Scientist: A cysteine on one of the target's helices lies right against the binder. The target is N-carbamoylsarcosine amidase from Glaciecola punicea, and its partner is a 73-residue minibinder.

The target sequence is: MPVFFSTVVYDNEKQASVFRQRLPALNILQRGSHWVNIHSSFSQYVNAHNVIEKHHPSAFFGTSLASQLLGLNIDTLIITGLTTSGCVRATCVDALQHNFMCIVVPEACGDRNPDAHDMSLHDMHAKYGQVLPLSEVLKYLNQNSVKVLK

The starting binder is: GRKLAVLVVNGMVLGALLPLDEYEAEDEDGNIITVYRFSDDPSYTITKDEIDDIPDAMTDIIQAAVDNDDDDN

Structure prediction before any mutation:
């Protein structure tokens, strides 16, 4: 099953200038800084082809993600990450708009504001995708898996 | 069956939280800990250990996805 990561990386001042004006803290996300590196707990899963660099909230906006998923015949996207009310929500909406089924795993999403987290999960479940607990997602993935014992 | 993929949005974790500052502090037990500040409000901080625990559920999903890969051939 394919696994993708997104990161936010800026090369110059013209990339996402409006977003960065609203959120000046985004300016730490410079190419070559440690801030843009995929977290070390994921390093065994990262390769040369599965990191999507983006400039804006949605992992689909201005990226190759939609075309890569279509090329792999993917119809359903399990979404995790940060922040629940920001980039996760924006990505879930865009997944719907590209005709992907979207599953959001609340235990694998985080936000600085717990009220924004809870309300965003509510809205995503009601309108855009399906919020499923980690235990149910793992149960589904294990039921569709056959391991060959050696 | 469905054709699934997993996406980790902003897999850099710490960079996605947009910290303004990073400093060392002492906890109640006297241990030196790393703390991240997210605003001028000093009550709005997260420790490095709290940040490093975020990816556990993400890793469980990623590993389950990787283990599912070879059975679809």
């Amino acid at each position: 099953m394919p696994v993708f990561f997104s990161t936010v990386v800026y090369d110059n001042e013209k990339q996402a200038s409006v977003f960065r004006q609203r959120l000046p803290a985004l300016n730490i996300l410079q190419r070559g800084s440690h801030w843009v590196n995929i977290h070390s707990s994921f390093s065994q899963y990262v390769n040369a082809h599965n990191v999507i660099e983006k400039h804006h909230p949605s992992a689909f906006f201005g990226t190759s993600l939609a075309s890569q998923l279509l090329g792999l015949n993917i119809d359903t996207l399990i979404i995790t990450g940060l922040t629940t009310s920001g980039c996760v929500r924006a990505t879930c909406v865009d997944a719907l708009q590209h005709n992907f089924m979207c599953i959001v795993v609340p235990e694998a999403c985080g936000d600085r504001n717990p009220d924004a987290h809870d309300m965003s999960l509510h809205d995503m479940h009601a309108k855009y995708g399906q919020v499923l607990p980690l235990s149910e997602v793992l149960k589904y993935l294990n039921q569709n898996s056959v391991k060959v014992l050696k | 069956g469905r054709k699934l993929a997993v996406l980790v949005v902003n897999g850099m974790v710490l960079g996605a939280l947009l910290p303004l500052d990073e400093y060392e502090a002492e906890d109640e037990d006297g241990n030196i800990i790393t703390v991240y500040r997210f605003s001028d409000d000093p009550s709005y901080t997260i420790t490095k250990d709290e940040i490093d625990d975020i990816p556990d559920a993400m890793t469980d999903i990623i590993q389950a996805a990787v283990d599912n890969d070879d059975d679809d051939n």

How do they fit together?

Colleague: Every structure and outcome here is computed, and none is measured. The binder's first strand runs between two target strands, hydrogen bonding to both through its backbone, and ends near that cysteine, Cys87. The following loop reaches target Trp35, while a binder helix lies across target Phe42, Tyr45 and Leu141. Swaps always refer to the binder, and each design is compared with the running best.

Scientist: What does Leu4Phe/Met12Gln/Tyr44Gln do to the starting binder?

Colleague: It underperforms in silico. Phe4, on the strand, keeps leucine's partners and adds target Leu141, which binder Ala64 loses. In the loop, Gln12 hydrogen bonds to target Thr7 but gives up methionine's packing on Val8 and Trp35. Position 44 makes no lasting contact either way. No single swap can be blamed.

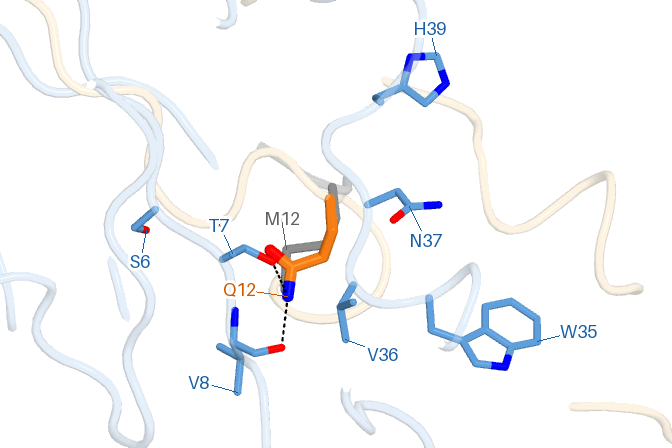
Met12Gln near target Thr7, Val8, Trp35 and Val36, with the old side chain gray, the new one orange and target residues blue. These views use one predicted model apiece and draw its polar contacts as dashes; only those that persist from model to model count as bonds in the text.

Scientist: And Met12Gln/Ala57Lys/Ile62Val?

Colleague: Predicted binding is improved, and this becomes the running best. Gln12 now retains target Trp35 alongside Thr7 and Val36. On the helix, Lys57 meets the same target residues as alanine, including Glu107, whose negative charge may suit it. The smaller Val62 leaves target Phe42 but keeps Val3, Phe5 and Tyr45. The credit belongs to the combination.

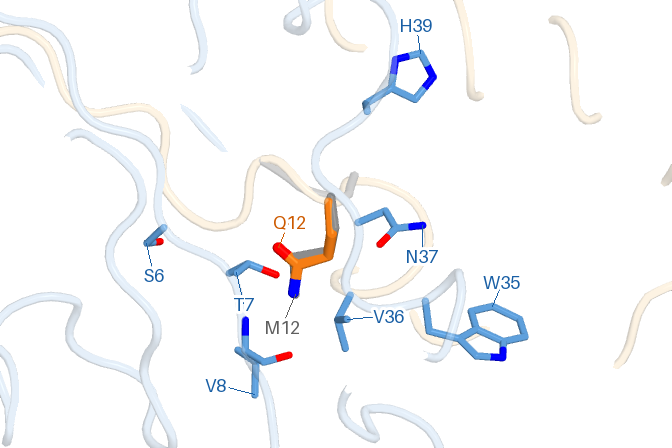
Met12Gln beside target Thr7, Trp35 and Val36.

Scientist: What about Leu4Phe alone?

Colleague: The calculation disfavors it. The ring adds target Tyr140 and Leu141 to leucine's Met1, Thr76 and Ile78. However, binder Val8 loses target Phe42 and binder Pro19 loses Trp35, so the extra bulk may disturb the fit elsewhere.

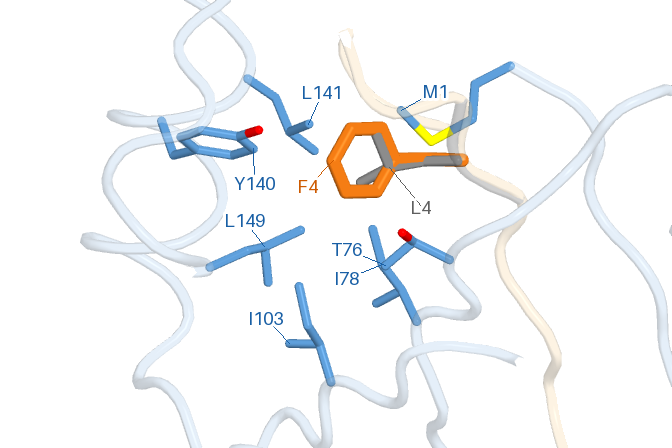
Leu4Phe among target Met1, Thr76, Ile78, Tyr140 and Leu141.

Scientist: How does Pro55Ile fare?

Colleague: It outperforms the running best in silico and replaces it. This helix position touches less, keeping target His39 while leaving Ser41 and Phe42. Meanwhile, binder Gln12 gains a hydrogen bond to target Thr7, and binder Leu18 a backbone one to Arg112. Removing proline's rigid ring may let the binder settle differently.

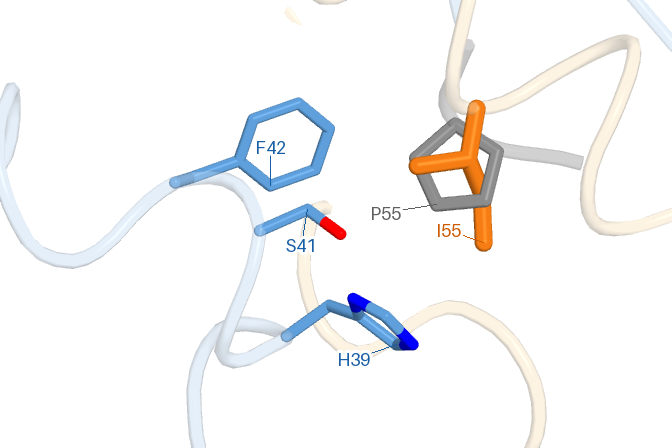
Pro55Ile beside target His39, Ser41 and Phe42.

Scientist: And Leu4Phe with Ile55 in place?

Colleague: Predicted binding is essentially unchanged, so leucine stays. The ring touches target Met1, Thr76 and Ile78 but misses Tyr140, which leucine reaches here. In neither background does the larger side chain bring an advantage.

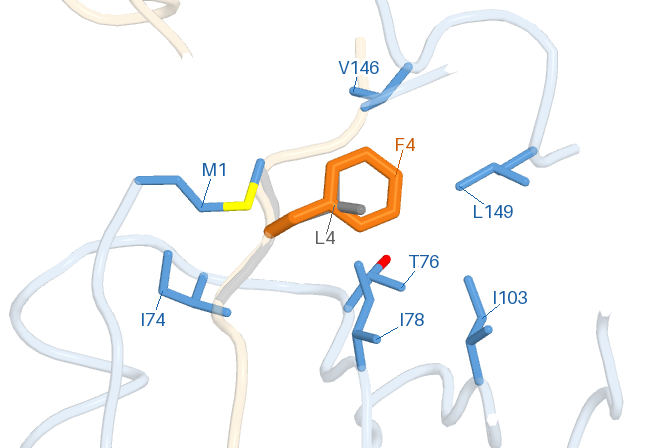
Leu4Phe near target Met1, Thr76 and Ile78.

Scientist: What comes of Tyr44His?

Colleague: It is about level by the score, and Tyr44 remains. In the running best, this loop tyrosine rests against target Arg112, Asn113 and Pro114 and hydrogen bonds to Asn113. The shorter histidine loses Arg112 and the bond, suggesting that neither contributes much.

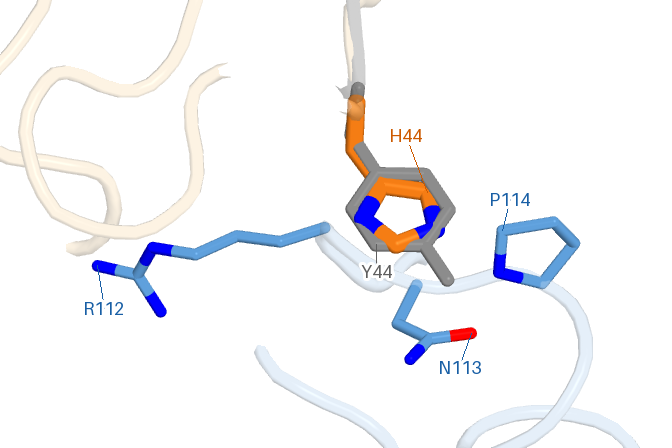
Tyr44His next to target Arg112, Asn113 and Pro114.

Scientist: Then Gly11Met/Val62Arg/Gln63Asn?

Colleague: That is expected to reduce affinity sharply. Gly11, just past the strand, forms backbone hydrogen bonds with target Ser6 and His39. Methionine loses the Ser6 bond and reaches Phe42 and Leu82. Arg62 brings charge to a hydrophobic patch and loses target Phe5, while the shorter Asn63 gives up the hydrogen bond to target Tyr45. Any of these could contribute.

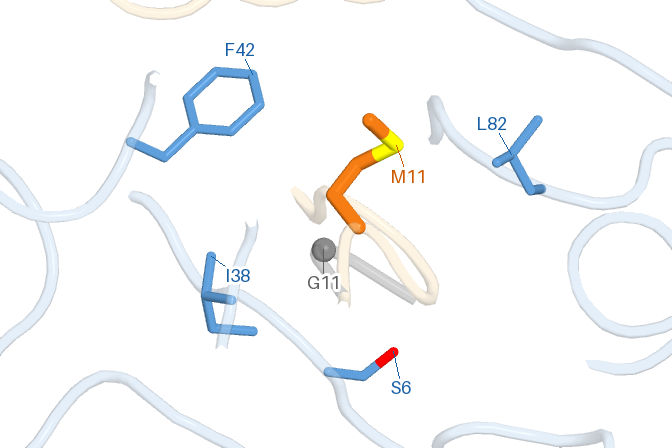
Gly11Met among target Ser6, Ile38, Phe42 and Leu82.

Scientist: Where does Ala5Lys/Gln12Arg/Asp71His land?

Colleague: It is inferior by the score. Ala5 tucks against target Pro2, Phe4 and Ile74, with backbone bonds to Thr76 and Ile78. Lys5 loses those bonds, and binder Leu4 takes over pairing with target Asp75 from Lys3, as though the strand has slipped. Arg12 forfeits the hydrogen bond to target Thr7, and position 71 stays clear of the target.

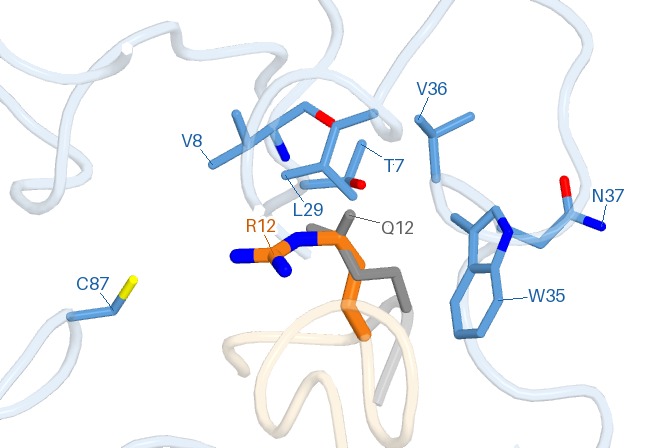
Gln12Arg near target Thr7, Val8 and Val36.

Scientist: Does Val6Ile change anything?

Colleague: The calculation finds little difference, so valine stays. Both are branched residues suited to a strand, and both pair with the backbone of target Pro2 and Phe4. Isoleucine adds packing on target Met1 and Val3, perhaps offset by binder Ala65 losing its backbone bond to Met1.

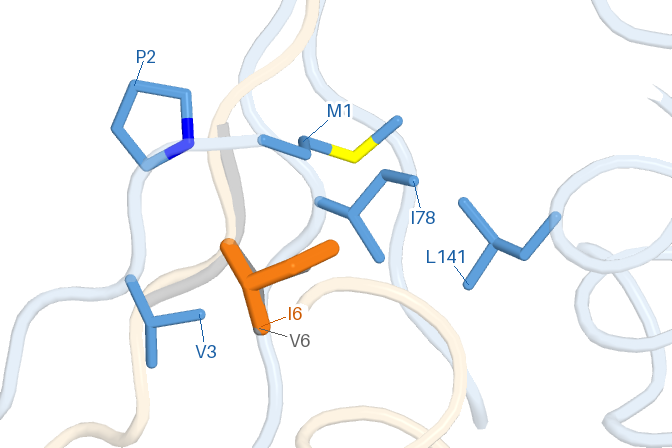
Val6Ile beside target Met1, Val3 and Ile78.

Scientist: What about Val9Tyr/Leu18Glu/Lys57Leu?

Colleague: It underperforms heavily in silico. Val9 nestles against target Cys87, Val88 and Thr91, with backbone bonds to Thr80 and Leu82. Tyrosine, probably too large, loses all that and moves to Ile38 and His39, while neighboring binder Asn10 sheds hydrogen bonds. Charged Glu18 abandons leucine's hydrophobic partners, target Ile28 and Trp35. Leu57 keeps lysine's contacts, making the other swaps likelier causes.

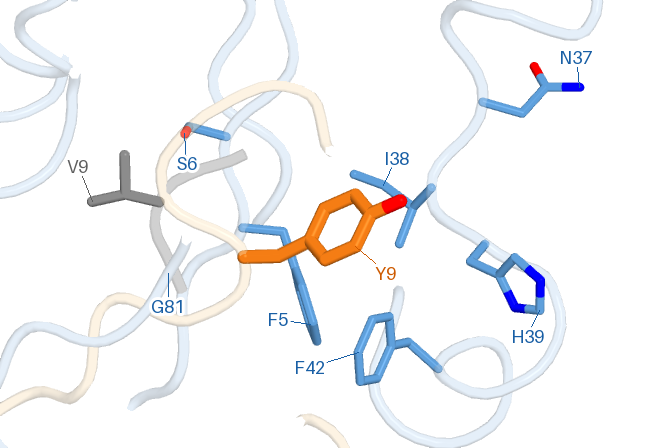
Val9Tyr near target Ile38 and His39.

Scientist: And Gln12Gly/Tyr44Phe/Ala65Phe?

Colleague: Predicted binding is reduced. Without a side chain, Gly12 only grazes the target, losing the Thr7 hydrogen bond. Phe44 keeps its packing but lacks a hydroxyl for target Asn113. On the helix, Phe65 trades alanine's backbone bond with target Met1 for packing on Pro2, Val3 and Leu141. Their separate costs are unknown.

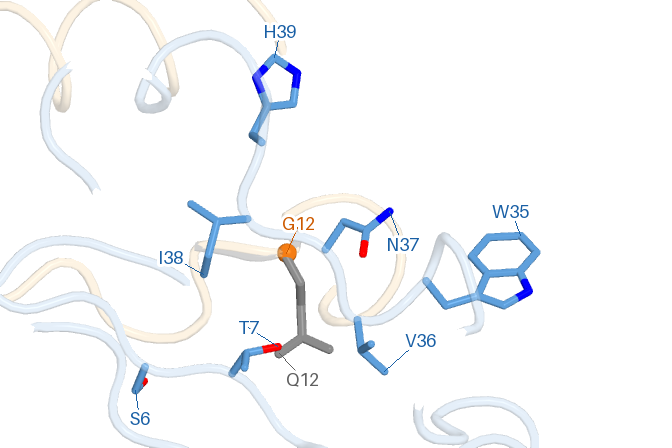
Gln12Gly near target Thr7, Trp35 and Val36.

Scientist: How does Lys3Glu/Ala5Phe/Ala16Trp compare?

Colleague: It is disfavored by the calculation. Glu3 keeps its backbone pairing but loses target Asn73, and puts negative charge near Asp75. Phe5 extends to target Leu65, Leu69 and Leu77. In the loop, Trp16 reaches target Phe19, Leu26 and Cys87, where alanine makes little contact. The added packing does not explain the decline, though charge repulsion or crowding might.

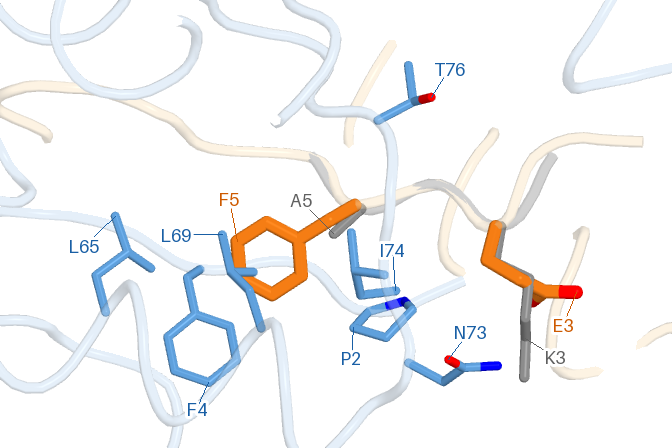
Ala5Phe and Lys3Glu near target Phe4, Leu65, Leu69, Asn73 and Ile74.

Scientist: What does Phe38Tyr do?

Colleague: It performs about equally in silico and is not kept. Either ring leans on target Arg112 from a binder loop, and the added hydroxyl finds no hydrogen bond with the target.

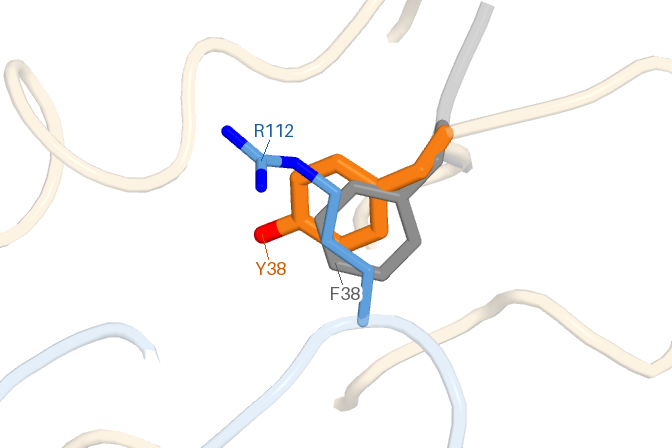
Phe38Tyr beside target Arg112.

Scientist: And Gly11Glu/Lys57Met/Ala64Glu?

Colleague: That is far inferior by the score. Glu11 loses glycine's backbone bonds and places a charge among target Phe5, Ile38 and Phe42. Met57 keeps the same neighbors, while Glu64 on the helix shifts from target Leu141 to Leu138. Both designs replacing Gly11 fall steeply, which suggests there is little room for a side chain, although neither isolates it.

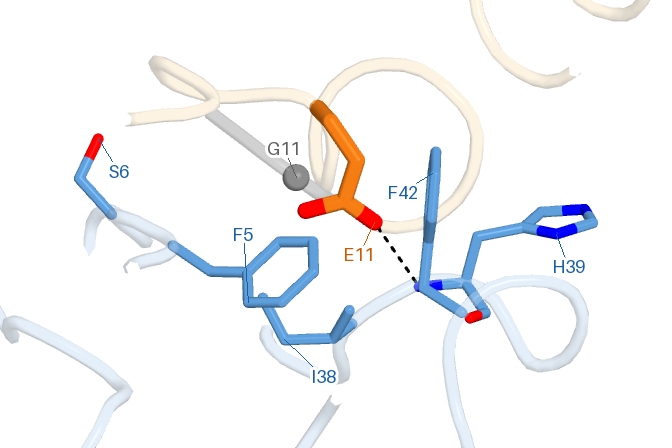
Gly11Glu among target Phe5, Ile38 and Phe42.

Scientist: How about Leu4Phe/Thr59His/Gln63Lys?

Colleague: Predicted binding barely moves, so the running best stands. Phe4 has the same partners as leucine. On the helix, Lys63 loses glutamine's hydrogen bond to target Tyr45 while His59 gains one, so they may compensate for each other.

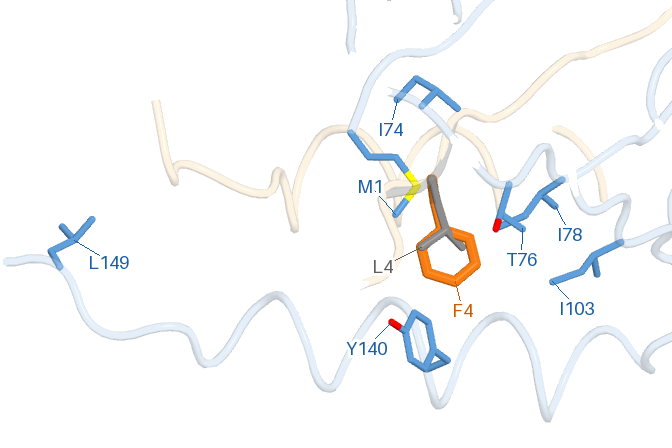
Leu4Phe beside target Met1, Thr76, Ile78 and Tyr140.

Scientist: What happens with Val6Phe/Val8Met/Gln63Ile?

Colleague: The calculation is roughly neutral, and none is carried forward. Both strand positions preserve their backbone pairing. Phe6 adds target Val3 and Thr80, and Met8 keeps Phe5 and Phe42. Ile63 cannot hydrogen bond through its side chain and only brushes target Tyr45. These strand positions seem to tolerate larger hydrophobic residues.

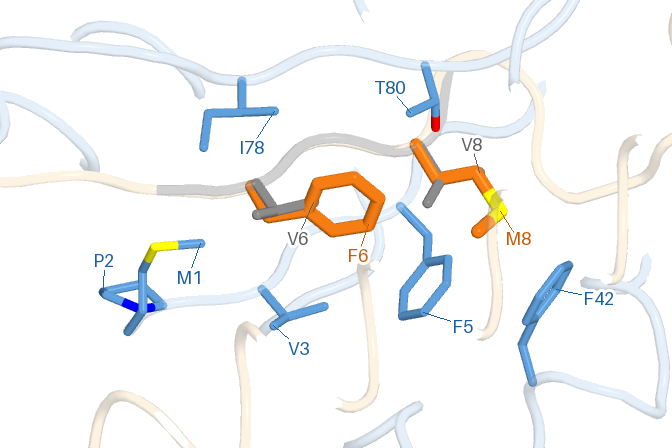
Val6Phe and Val8Met near target Val3, Phe5, Phe42, Ile78 and Thr80.

Scientist: And Asp40Glu/Thr59Ser/Asn68Leu?

Colleague: This is expected to enhance affinity, and it becomes the running best. On the helix, Leu68 exchanges asparagine's hydrogen bonds for packing against target Met1 and Leu141, both hydrophobic. Glu40 in its loop has no lasting target contact, and Ser59 loosens threonine's contact with target Tyr45. Leu68 is the plausible source of the gain, but it is not tried alone.

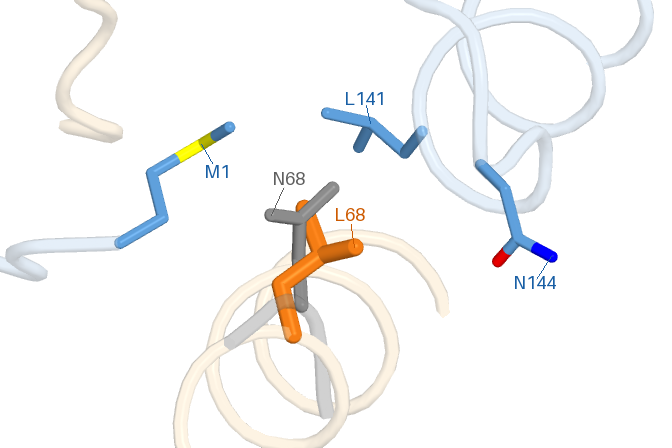
Asn68Leu beside target Met1, Leu141 and Asn144.

Scientist: What about Lys3Glu/Leu4Tyr/Val9Ser?

Colleague: Predicted binding drops. Glu3 again loses target Asn73, and Tyr4 loses Tyr140. Ser9 keeps the backbone bonds but, being small and polar, gives up packing on target Cys87, Val88 and Thr91. With the tyrosine result, this hints that valine fits that spot well, though other swaps accompany both.

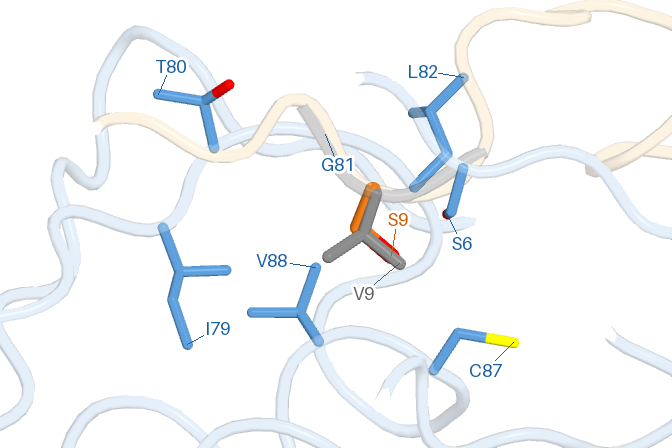
Val9Ser near target Thr80, Leu82, Cys87 and Val88.

Scientist: Which design is best overall?

Colleague: The one carrying Met12Gln/Asp40Glu/Pro55Ile/Ala57Lys/Thr59Ser/Ile62Val/Asn68Leu. It is far superior to the start by the score, and its interface is predicted with confidence.

Its sequence is: GRKLAVLVVNGQVLGALLPLDEYEAEDEDGNIITVYRFSEDPSYTITKDEIDDIIDKMSDIVQAAVDLDDDDN

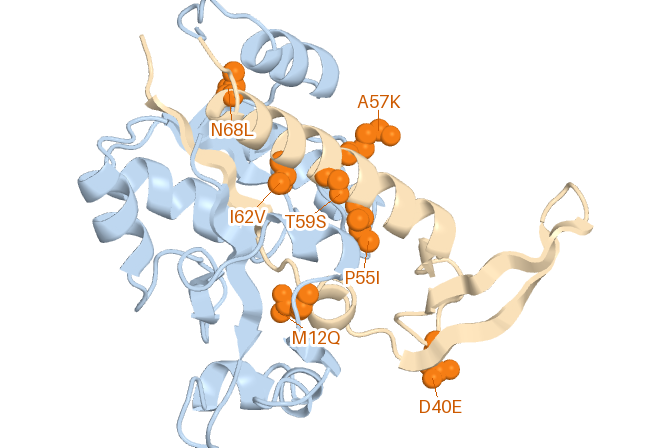
The whole final complex, with the target pale blue, the binder pale orange and the side chains that differ from the start as orange spheres.

Scientist: So what does this target want from a binder?

Colleague: The predictions favor a strand at binder positions 3 to 9 that stays paired with both target strands. Its side chains are mostly hydrophobic: Leu4 against target Ile78, a small Ala5, Leu7 against Phe4 and Phe5, and Val9 beside Cys87. Positions 6 and 8 accept more bulk without predicted gain. Just beyond, the favored designs keep Asn10 and Gly11 for their hydrogen bonds, with Gln12 at target Thr7 and Leu18 at Ile28.

Along the helix, they favor isoleucine over proline at 55, the one gain traced to a single swap. Hydrophobic Met58, Ile61, Val62 and Leu68 cover the target from Phe42 to Leu141, with Lys57 near target Glu107. Loop positions 38 and 44 tolerate similar rings.

The predictions argue against a side chain at 11, a much larger or polar residue at 9, and charge at 3 that is negative or at 5, 18 or 62 of the kinds tried, though these warnings all come from combined swaps. Extra bulk that merely touches more of the target is not enough to improve predicted binding.